# Mutations in a minibinder against a PilZ domain-containing protein

The target was a PilZ domain-containing protein from Candidatus Firestonebacteria.

Target sequence: MFEKRRNSRVNTIVKVDIFNYFSGKFIANGYITDVSYGGMRVESNKHFGDEDDILLKFVLNNGQYFENIKGRIVRTGKESFTYFYAIKFIDVSLRDKIRLWFYSKKMAKSDLN

Starting binder sequence: PSAEEIAENPDLMLAYLRDYDSEEAKKLFGLEQFSPEQRAKRKAELEAMSDEELRRMIEEGRAAQQ

The two are predicted to dock like this:
């Protein structure tokens, strides 16, 4: 609660669309609660399996668009009536990795100032 | 060099990306990825790019934060 007010710029709710990696079919939407150059944390009202390879499509709060980001669910849990998923990026182009790197470093520097 | 210095100097970032086996590059870009396959793929991707192409990509990523 207090953390949200002090760090709200980084915690802006960002929509993510999740697809099955092999079929390409839509699984769920959710919202990103945290994102870094190596992965993200997502909450969704839909339960889906861990360790499944997925594709991610999202727009960060600075307007940067990402699609076809391959992820792997490495941890799951339940939070009231929603589920959370810790997702590791596993097939990210160099360009996308660099964009995420700068995004994550800028956000980390601005958290306290 | 710090992450701030690298972020301000694309040539420095390029140098660390080319030296992706160094301890400094591993820390900066999370190259401690746990899969040798993922590391080999990134290495091949970097080797397929000229320095000019990589520098341009770095600058685009940096500028996108404006």
């Amino acid at each position: 609660m207090f953390e949200k007010r002090r760090n709200s710029r980084v915690n802006t709710i960002v929509k993510v669309d999740i697809f099955n990696y092999f079929s390409g079919k839509f699984i769920a939407n959710g919202y990103i609660t945290d994102v870094s150059y190596g992965g993200m944390r997502v909450e969704s009202n839909k339960h889906f399996g861990d360790e499944d390879d997925i594709l991610l499509k999202f727009v960060l709060n600075n307007g940067q668009y990402f699609e076809n980001i391959k992820g792997r669910i490495v941890r799951t849990g339940k939070e009231s009536f929603t589920y959370f998923y810790a997702i590791k990026f596993i097939d990210v182009s160099l360009r996308d990795k660099i964009r995420l790197w700068f995004y994550s470093k800028k956000m980390a520097k601005s958290d306290l100032n | 060099p710090s992450a701030e210095e690298i972020a301000e100097n694309p040539d420095l970032m390029l140098a660390y990306l080319r030296d992706y086996d160094s301890e400094e590059a591993k820390k900066l870009f999370g190259l401690e990825q746990f899969s040798p396959e993922q590391r080999a793929k990134r290495k091949a991707e970097l080797e397929a790019m000229s320095d000019e192409e990589l520098r341009r990509m770095i600058e685009e990523g940096r500028a996108a934060q404006q």

All structures and binding effects described here were computational predictions rather than measurements.

## A7→V and F34→Y

The A7→V, F34→Y variant gained predicted affinity over the starting binder. In helix 1, valine kept alanine's contacts with target W101 and F102 while offering them more nonpolar surface. Loop residue 34 had made no lasting contact as phenylalanine, but as tyrosine it lay against target K97 and hydrogen-bonded to it. Either mutation might have outweighed the loss of binder Q38's hydrogen bond to the target I90 backbone and binder K41's salt bridge to D91. The variant became the current lead.

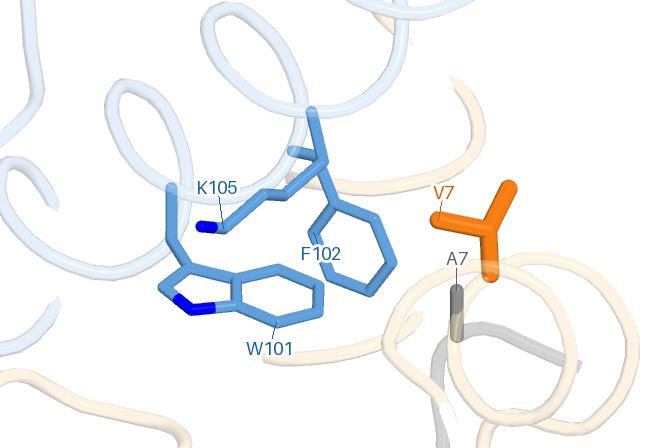
A7→V beside target W101, F102 and K105, with the old side chain gray, the new one orange and target residues blue. Throughout, dashed lines are the polar contacts of just the one model drawn; the description keeps to bonds found in a majority of the models.

## F29→V

F29→V left the binder's predicted hold on the target far looser than the current lead's. The phenylalanine in helix 3 had rested against target W101, whereas the variant could not be docked reliably. Valine was probably too short to replace the ring, and it was not retained.

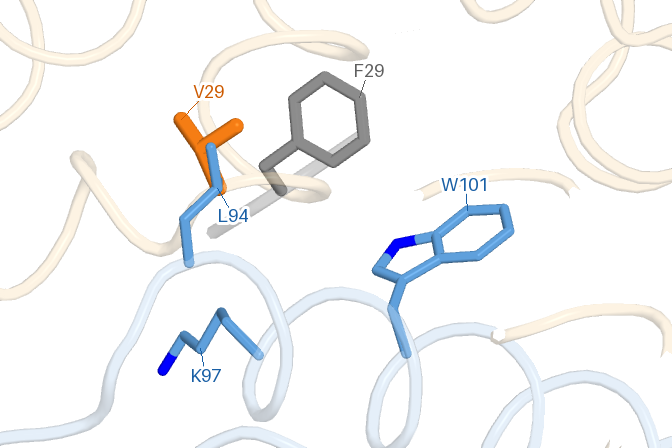
F29→V near target L94, K97 and W101, with the variant superimposed on the earlier pose.

## I6→V

With I6→V, predicted affinity rose. The shorter side chain in helix 1 still met target W101, while binder V7 gained contact with K105 and binder E45 lost contact with L94. Removing a methylene group may have let the helix settle more closely around the tryptophan. This variant became the current lead.

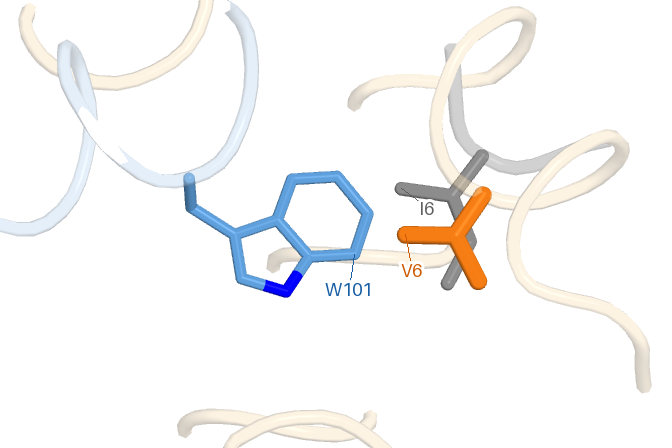
I6→V beside target W101.

## Q33→D

The Q33→D variant lost predicted affinity. The binder's loop exchanged a backbone-mediated hydrogen bond with target K88 for a salt bridge, and binder K41 and R42 paired with target D91. However, binder Y34 lost its hydrogen bond to K97, and R42 left L94. Exposed charge pairs, which compete with water, may have been poor compensation. Glutamine was kept.

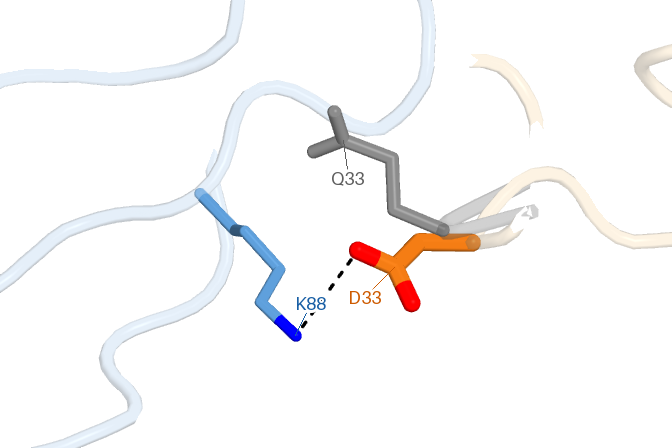
Q33→D beside target K88, with the old binder superimposed on the new pose.

## V6→Y and E8→I

V6→Y and E8→I together loosened the predicted hold considerably. Tyrosine still touched target W101, but may have been too bulky where valine had outperformed isoleucine. Further along helix 1, isoleucine could not sustain glutamate's salt bridge to target K109. Either mutation could have been responsible, and neither was kept.

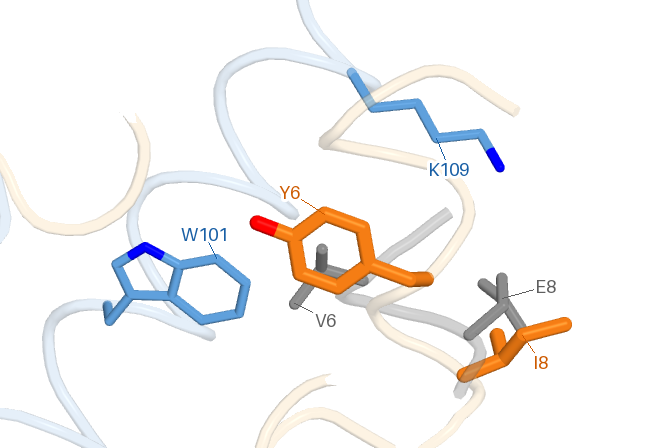
V6→Y and E8→I near target W101 and K109.

## E4→A and Q65→E

When the binder received E4→A and Q65→E, its predicted affinity fell. Alanine in helix 1 only grazed target K109, against which glutamate had rested. In helix 5, E65 preserved the hydrogen bond to target N62 but lost those to Q64 and the R99 backbone. A carboxylate lacks the amide's donor group, which plausibly explained those losses, although the two mutations' effects were not separated. Both were dropped.

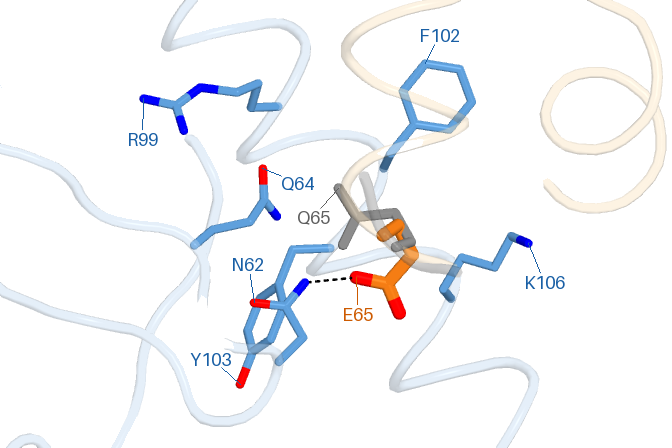
Q65→E among target N62, Q64, R99, F102, Y103 and K106.

## V7→L and G61→F

The V7→L, G61→F variant lost much of its predicted affinity and adopted a different pose. Residue 7 left target W101, F102 and K105 for L94. In helix 5, glycine had lain just within reach of target I98, R99 and F102, whereas phenylalanine met Y37, K97, I98 and W101. The original arrangement probably lacked room for one or both larger side chains, and the current lead stood.

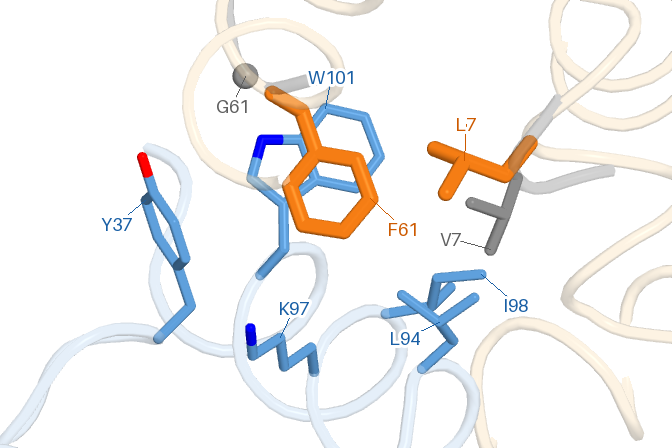
V7→L and G61→F with target Y37, L94, K97, I98 and W101, the old binder superimposed on the new pose.

## R42→N

R42→N left the predicted hold looser. From helix 4, arginine had reached the target V92 backbone with a hydrogen bond and lain against L94. The shorter asparagine bonded to target K97 instead, while binder Y34 lost its own bond to that lysine. Arginine's combination of a long aliphatic stem and a donor tip appeared to suit the site better, and it stayed.

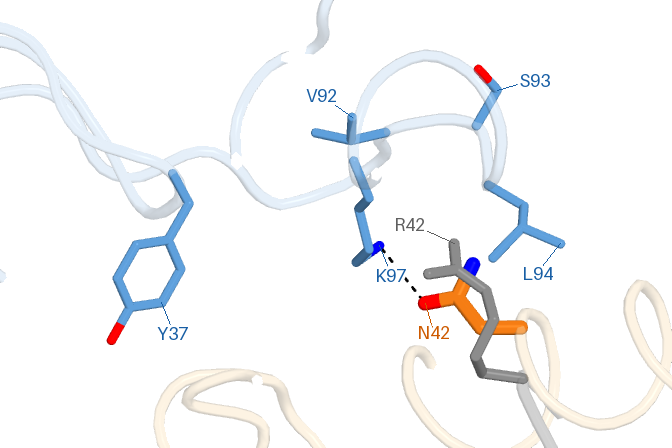
R42→N near target Y37, V92, S93, L94 and K97.

## E4→A and V7→E

Introducing E4→A and V7→E lowered predicted affinity. Binder residue 4 lost target K109, which formed a salt bridge with the new E7 instead. That glutamate still touched target W101 and F102 but no longer K105, and placing a charge against aromatic rings may have been costly. Since E4→A was never tested alone, its share remained unknown. Neither mutation was retained.

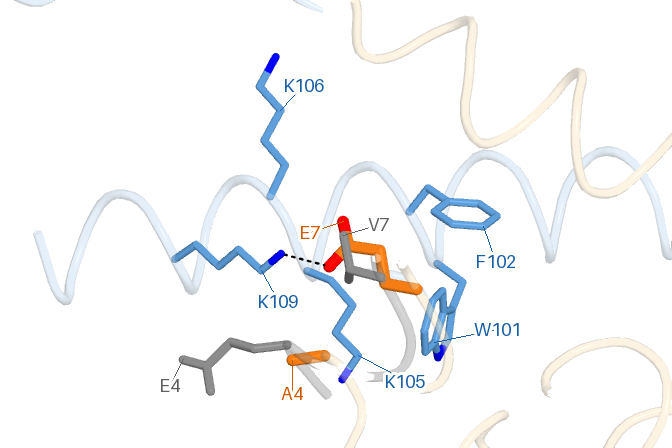
V7→E and E4→A near target W101, F102, K105, K106 and K109.

## Q38→E

The Q38→E variant kept about the same predicted affinity. Glutamine in helix 4 had no persistent partner in the current lead, whereas glutamate formed a salt bridge with target K88, and binder K41 regained its pairing with D91. As in the Q33→D round, additional charge pairs here brought no advantage, perhaps because they barely repaid the cost of displacing water. The current lead was unchanged.

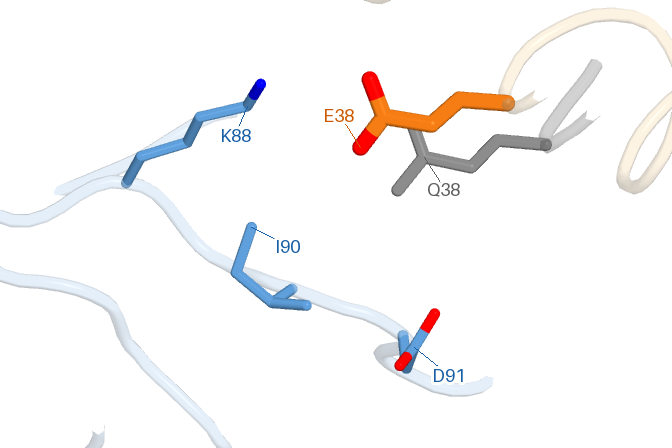
Q38→E near target K88, I90 and D91.

## E8→N and M57→S

E8→N with M57→S slackened the predicted hold. Asparagine gave up the salt bridge to target K109. In helix 5, methionine had spanned target L94, R95 and I98, while serine only brushed I98. A new contact between binder M49 and L94 evidently did not compensate. Both the lost charge pair and the lost nonpolar cover could have mattered, and the pair was discarded.

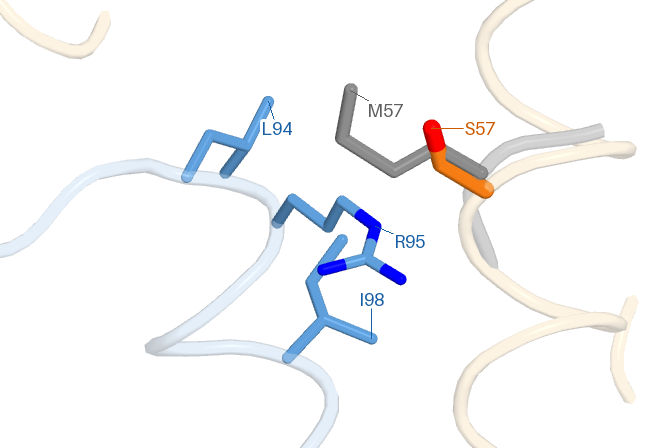
M57→S near target L94, R95 and I98.

## F29→M

With F29→M, predicted affinity declined. Phenylalanine had contacted target Y37 and W101, but methionine lay against L94 and K97. Hydrogen bonds from binder L28, Q33 and Y34 to the target also disappeared. Methionine was tolerated better than valine, yet hydrophobicity alone seemed insufficient: the large, flat ring probably helped position helix 3 and the following loop. F29 remained.

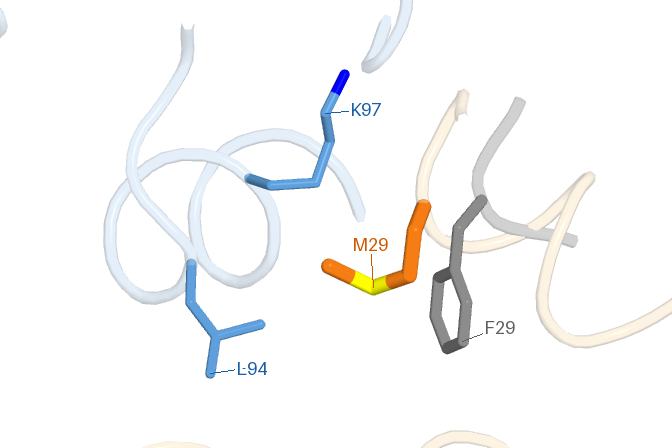
F29→M beside target L94 and K97, with the old binder superimposed on the new pose.

## G61→A and Q65→N

The G61→A, Q65→N variant gained predicted affinity. Alanine turned glycine's marginal contacts with target I98, R99 and F102 into close ones, and its greater helix propensity may also have steadied helix 5. Asparagine preserved the hydrogen bonds to target N62, Q64 and the R99 backbone, though it no longer reached K106. Meanwhile, binder Q33 switched from target K88 to hydrogen bonds with the G38 and F89 backbones. The gain could not be assigned to either mutation alone, and both entered the current lead.

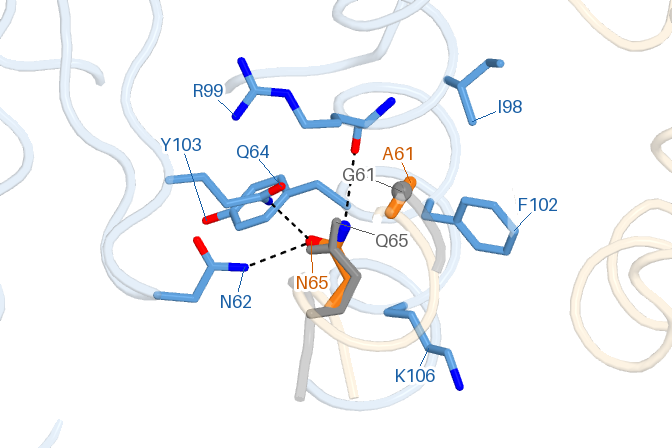
G61→A and Q65→N among target N62, Q64, I98, R99, F102, Y103 and K106.

## A61→E

A61→E made the predicted hold far looser, and no dependable binding arrangement emerged. Alanine had sat against target I98, R99 and F102. Despite the nearby arginine, glutamate probably forced too much bulk and charge into a tight, largely nonpolar space, consistent with the earlier result for the F61-containing variant. Alanine was kept.

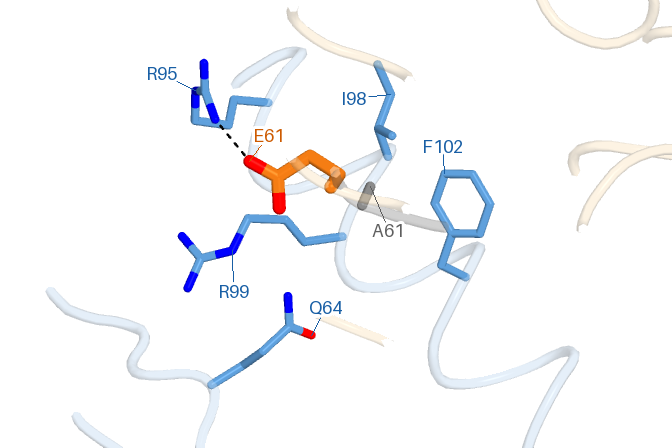
A61→E near target Q64, R95, I98, R99 and F102.

## Q33→F and Q38→Y

After Q33→F and Q38→Y were introduced, predicted affinity fell. Phenylalanine could not reproduce glutamine's hydrogen bonds to the target G38 and F89 backbones, leaving a backbone-mediated bond with K88. Tyrosine in helix 4 kept the contact with target D91 and added a hydrogen bond to the V92 backbone. Losing the loop's amide was a plausible cause, though unproven in this pair, and neither mutation was kept.

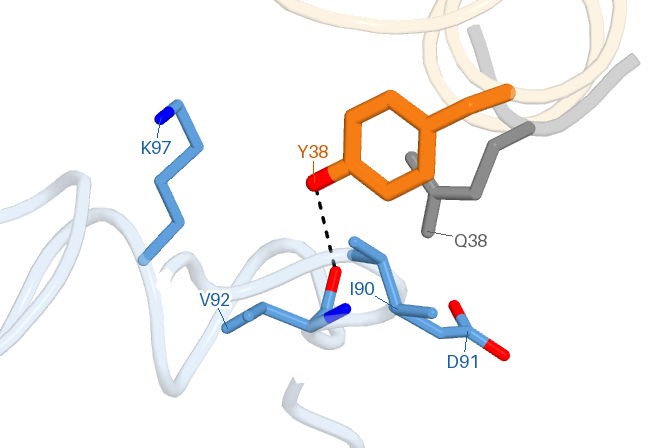
Q38→Y near target I90, D91, V92 and K97.

## A3→W and I58→L

The A3→W, I58→L variant suffered a large loss of predicted affinity. Tryptophan in helix 1 touched the same target residues as alanine, W101 and K105, despite its much greater size. In helix 5, leucine met target I98 instead of F102, and binder Q33 lost its grip on G38. Crowding at W101 or reduced cover of F102 might have been responsible. The current lead stood.

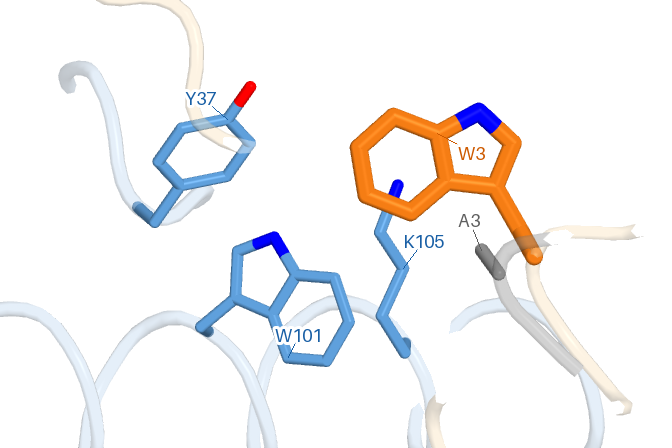
A3→W near target Y37, W101 and K105.

## F29→H and R62→Q

F29→H and R62→Q left the predicted hold much looser. Histidine lost target W101 and made only glancing contact with K97, and binder Q33 lost its bonds to the G38 and F89 backbones. Glutamine in helix 5 preserved arginine's contact with target F102. Given the other results at position 29, the smaller, more polar ring was the likelier cause, although R62→Q could have contributed. Both were dropped.

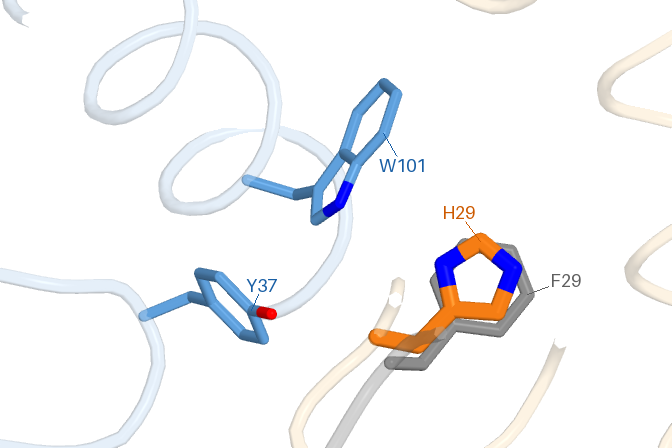
F29→H near target Y37 and W101.

## L28→W and R42→Y

With L28→W and R42→Y, predicted affinity dropped sharply. In helix 3, tryptophan kept leucine's interactions with target W101 and added a backbone-mediated hydrogen bond with Y37. Tyrosine touched target L94 and K97 but, like asparagine earlier, lacked arginine's bond to the V92 backbone. Binder A3 also lost W101, and Q33 lost G38, suggesting that the added bulk disturbed the wider fit. Neither mutation was retained.

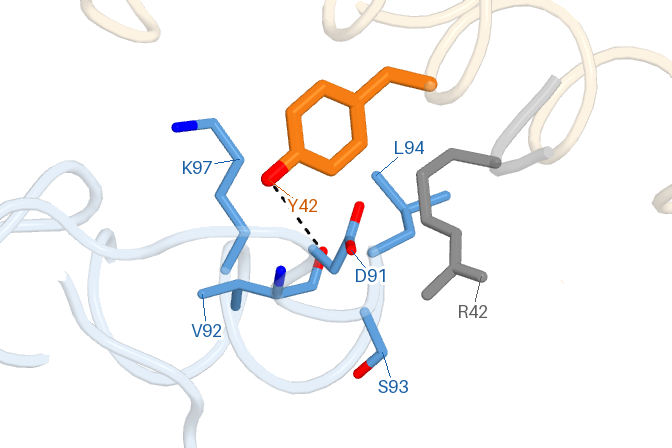
R42→Y near target D91, V92, S93, L94 and K97.

## V6→G and E60→D

The V6→G, E60→D variant lost a great deal of predicted affinity. Glycine gave up valine's contact with target W101, and binder A3 came away from W101 and K105. Residue 60 had no lasting target contact as either acid. The missing valine side chain was the more direct explanation, but both substitutions could also have destabilized their helices. The pair was discarded.

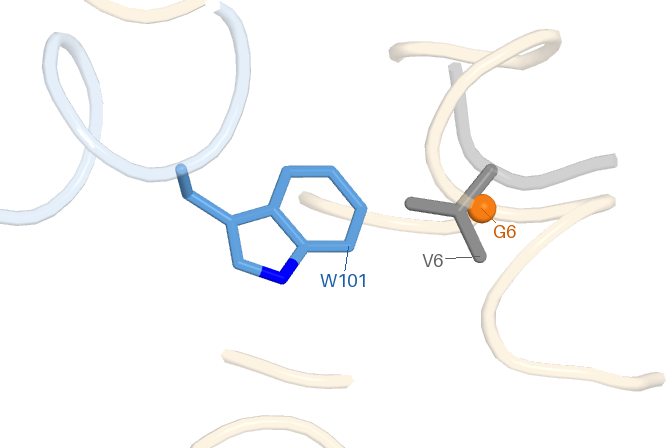
V6→G beside target W101.

## The final design and the target's preferences

The best design overall was the lead established by G61→A and Q65→N, which also carried I6→V, A7→V and F34→Y. Its predicted affinity was far higher than the starting binder's, and its interface was modelled with confidence.

Final binder sequence: PSAEEVVENPDLMLAYLRDYDSEEAKKLFGLEQYSPEQRAKRKAELEAMSDEELRRMIEEARAANQ

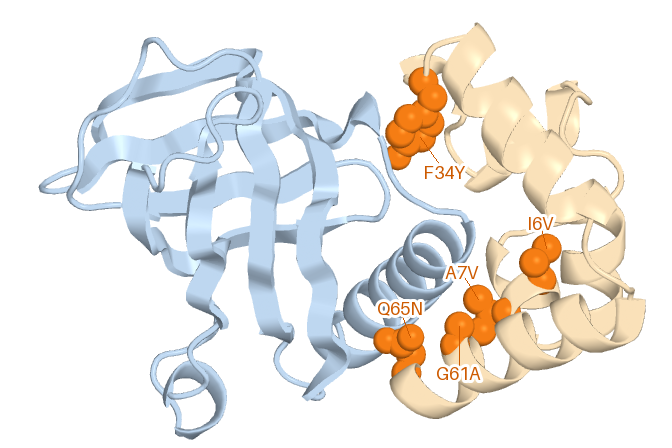
The final complex, with the target pale blue, the binder pale orange and side chains that differ from the start shown as orange spheres.

The predictions favored close, mostly nonpolar cover of target L94, I98, W101 and F102. Around W101, this meant alanine at binder position 3, compact valines at 6 and 7, leucine at 28 and, most clearly, phenylalanine at 29. Along the same target helix, they favored methionine at 57, isoleucine at 58 and a side chain as small as alanine at 61.

Around that core, the favored polar residues were binder Q33 and R42 for the target backbone, Y34 beside K97, an amide at 65 for N62, Q64 and the R99 backbone, and glutamates at 4 and 8 for K109. Many of these preferences rested on paired mutations and were therefore tentative. The predictions argued against replacing F29, placing bulk or charge at 7 or 61, stripping the side chains at 6 or 57, and expecting extra salt bridges to target K88 or D91 to improve the fit.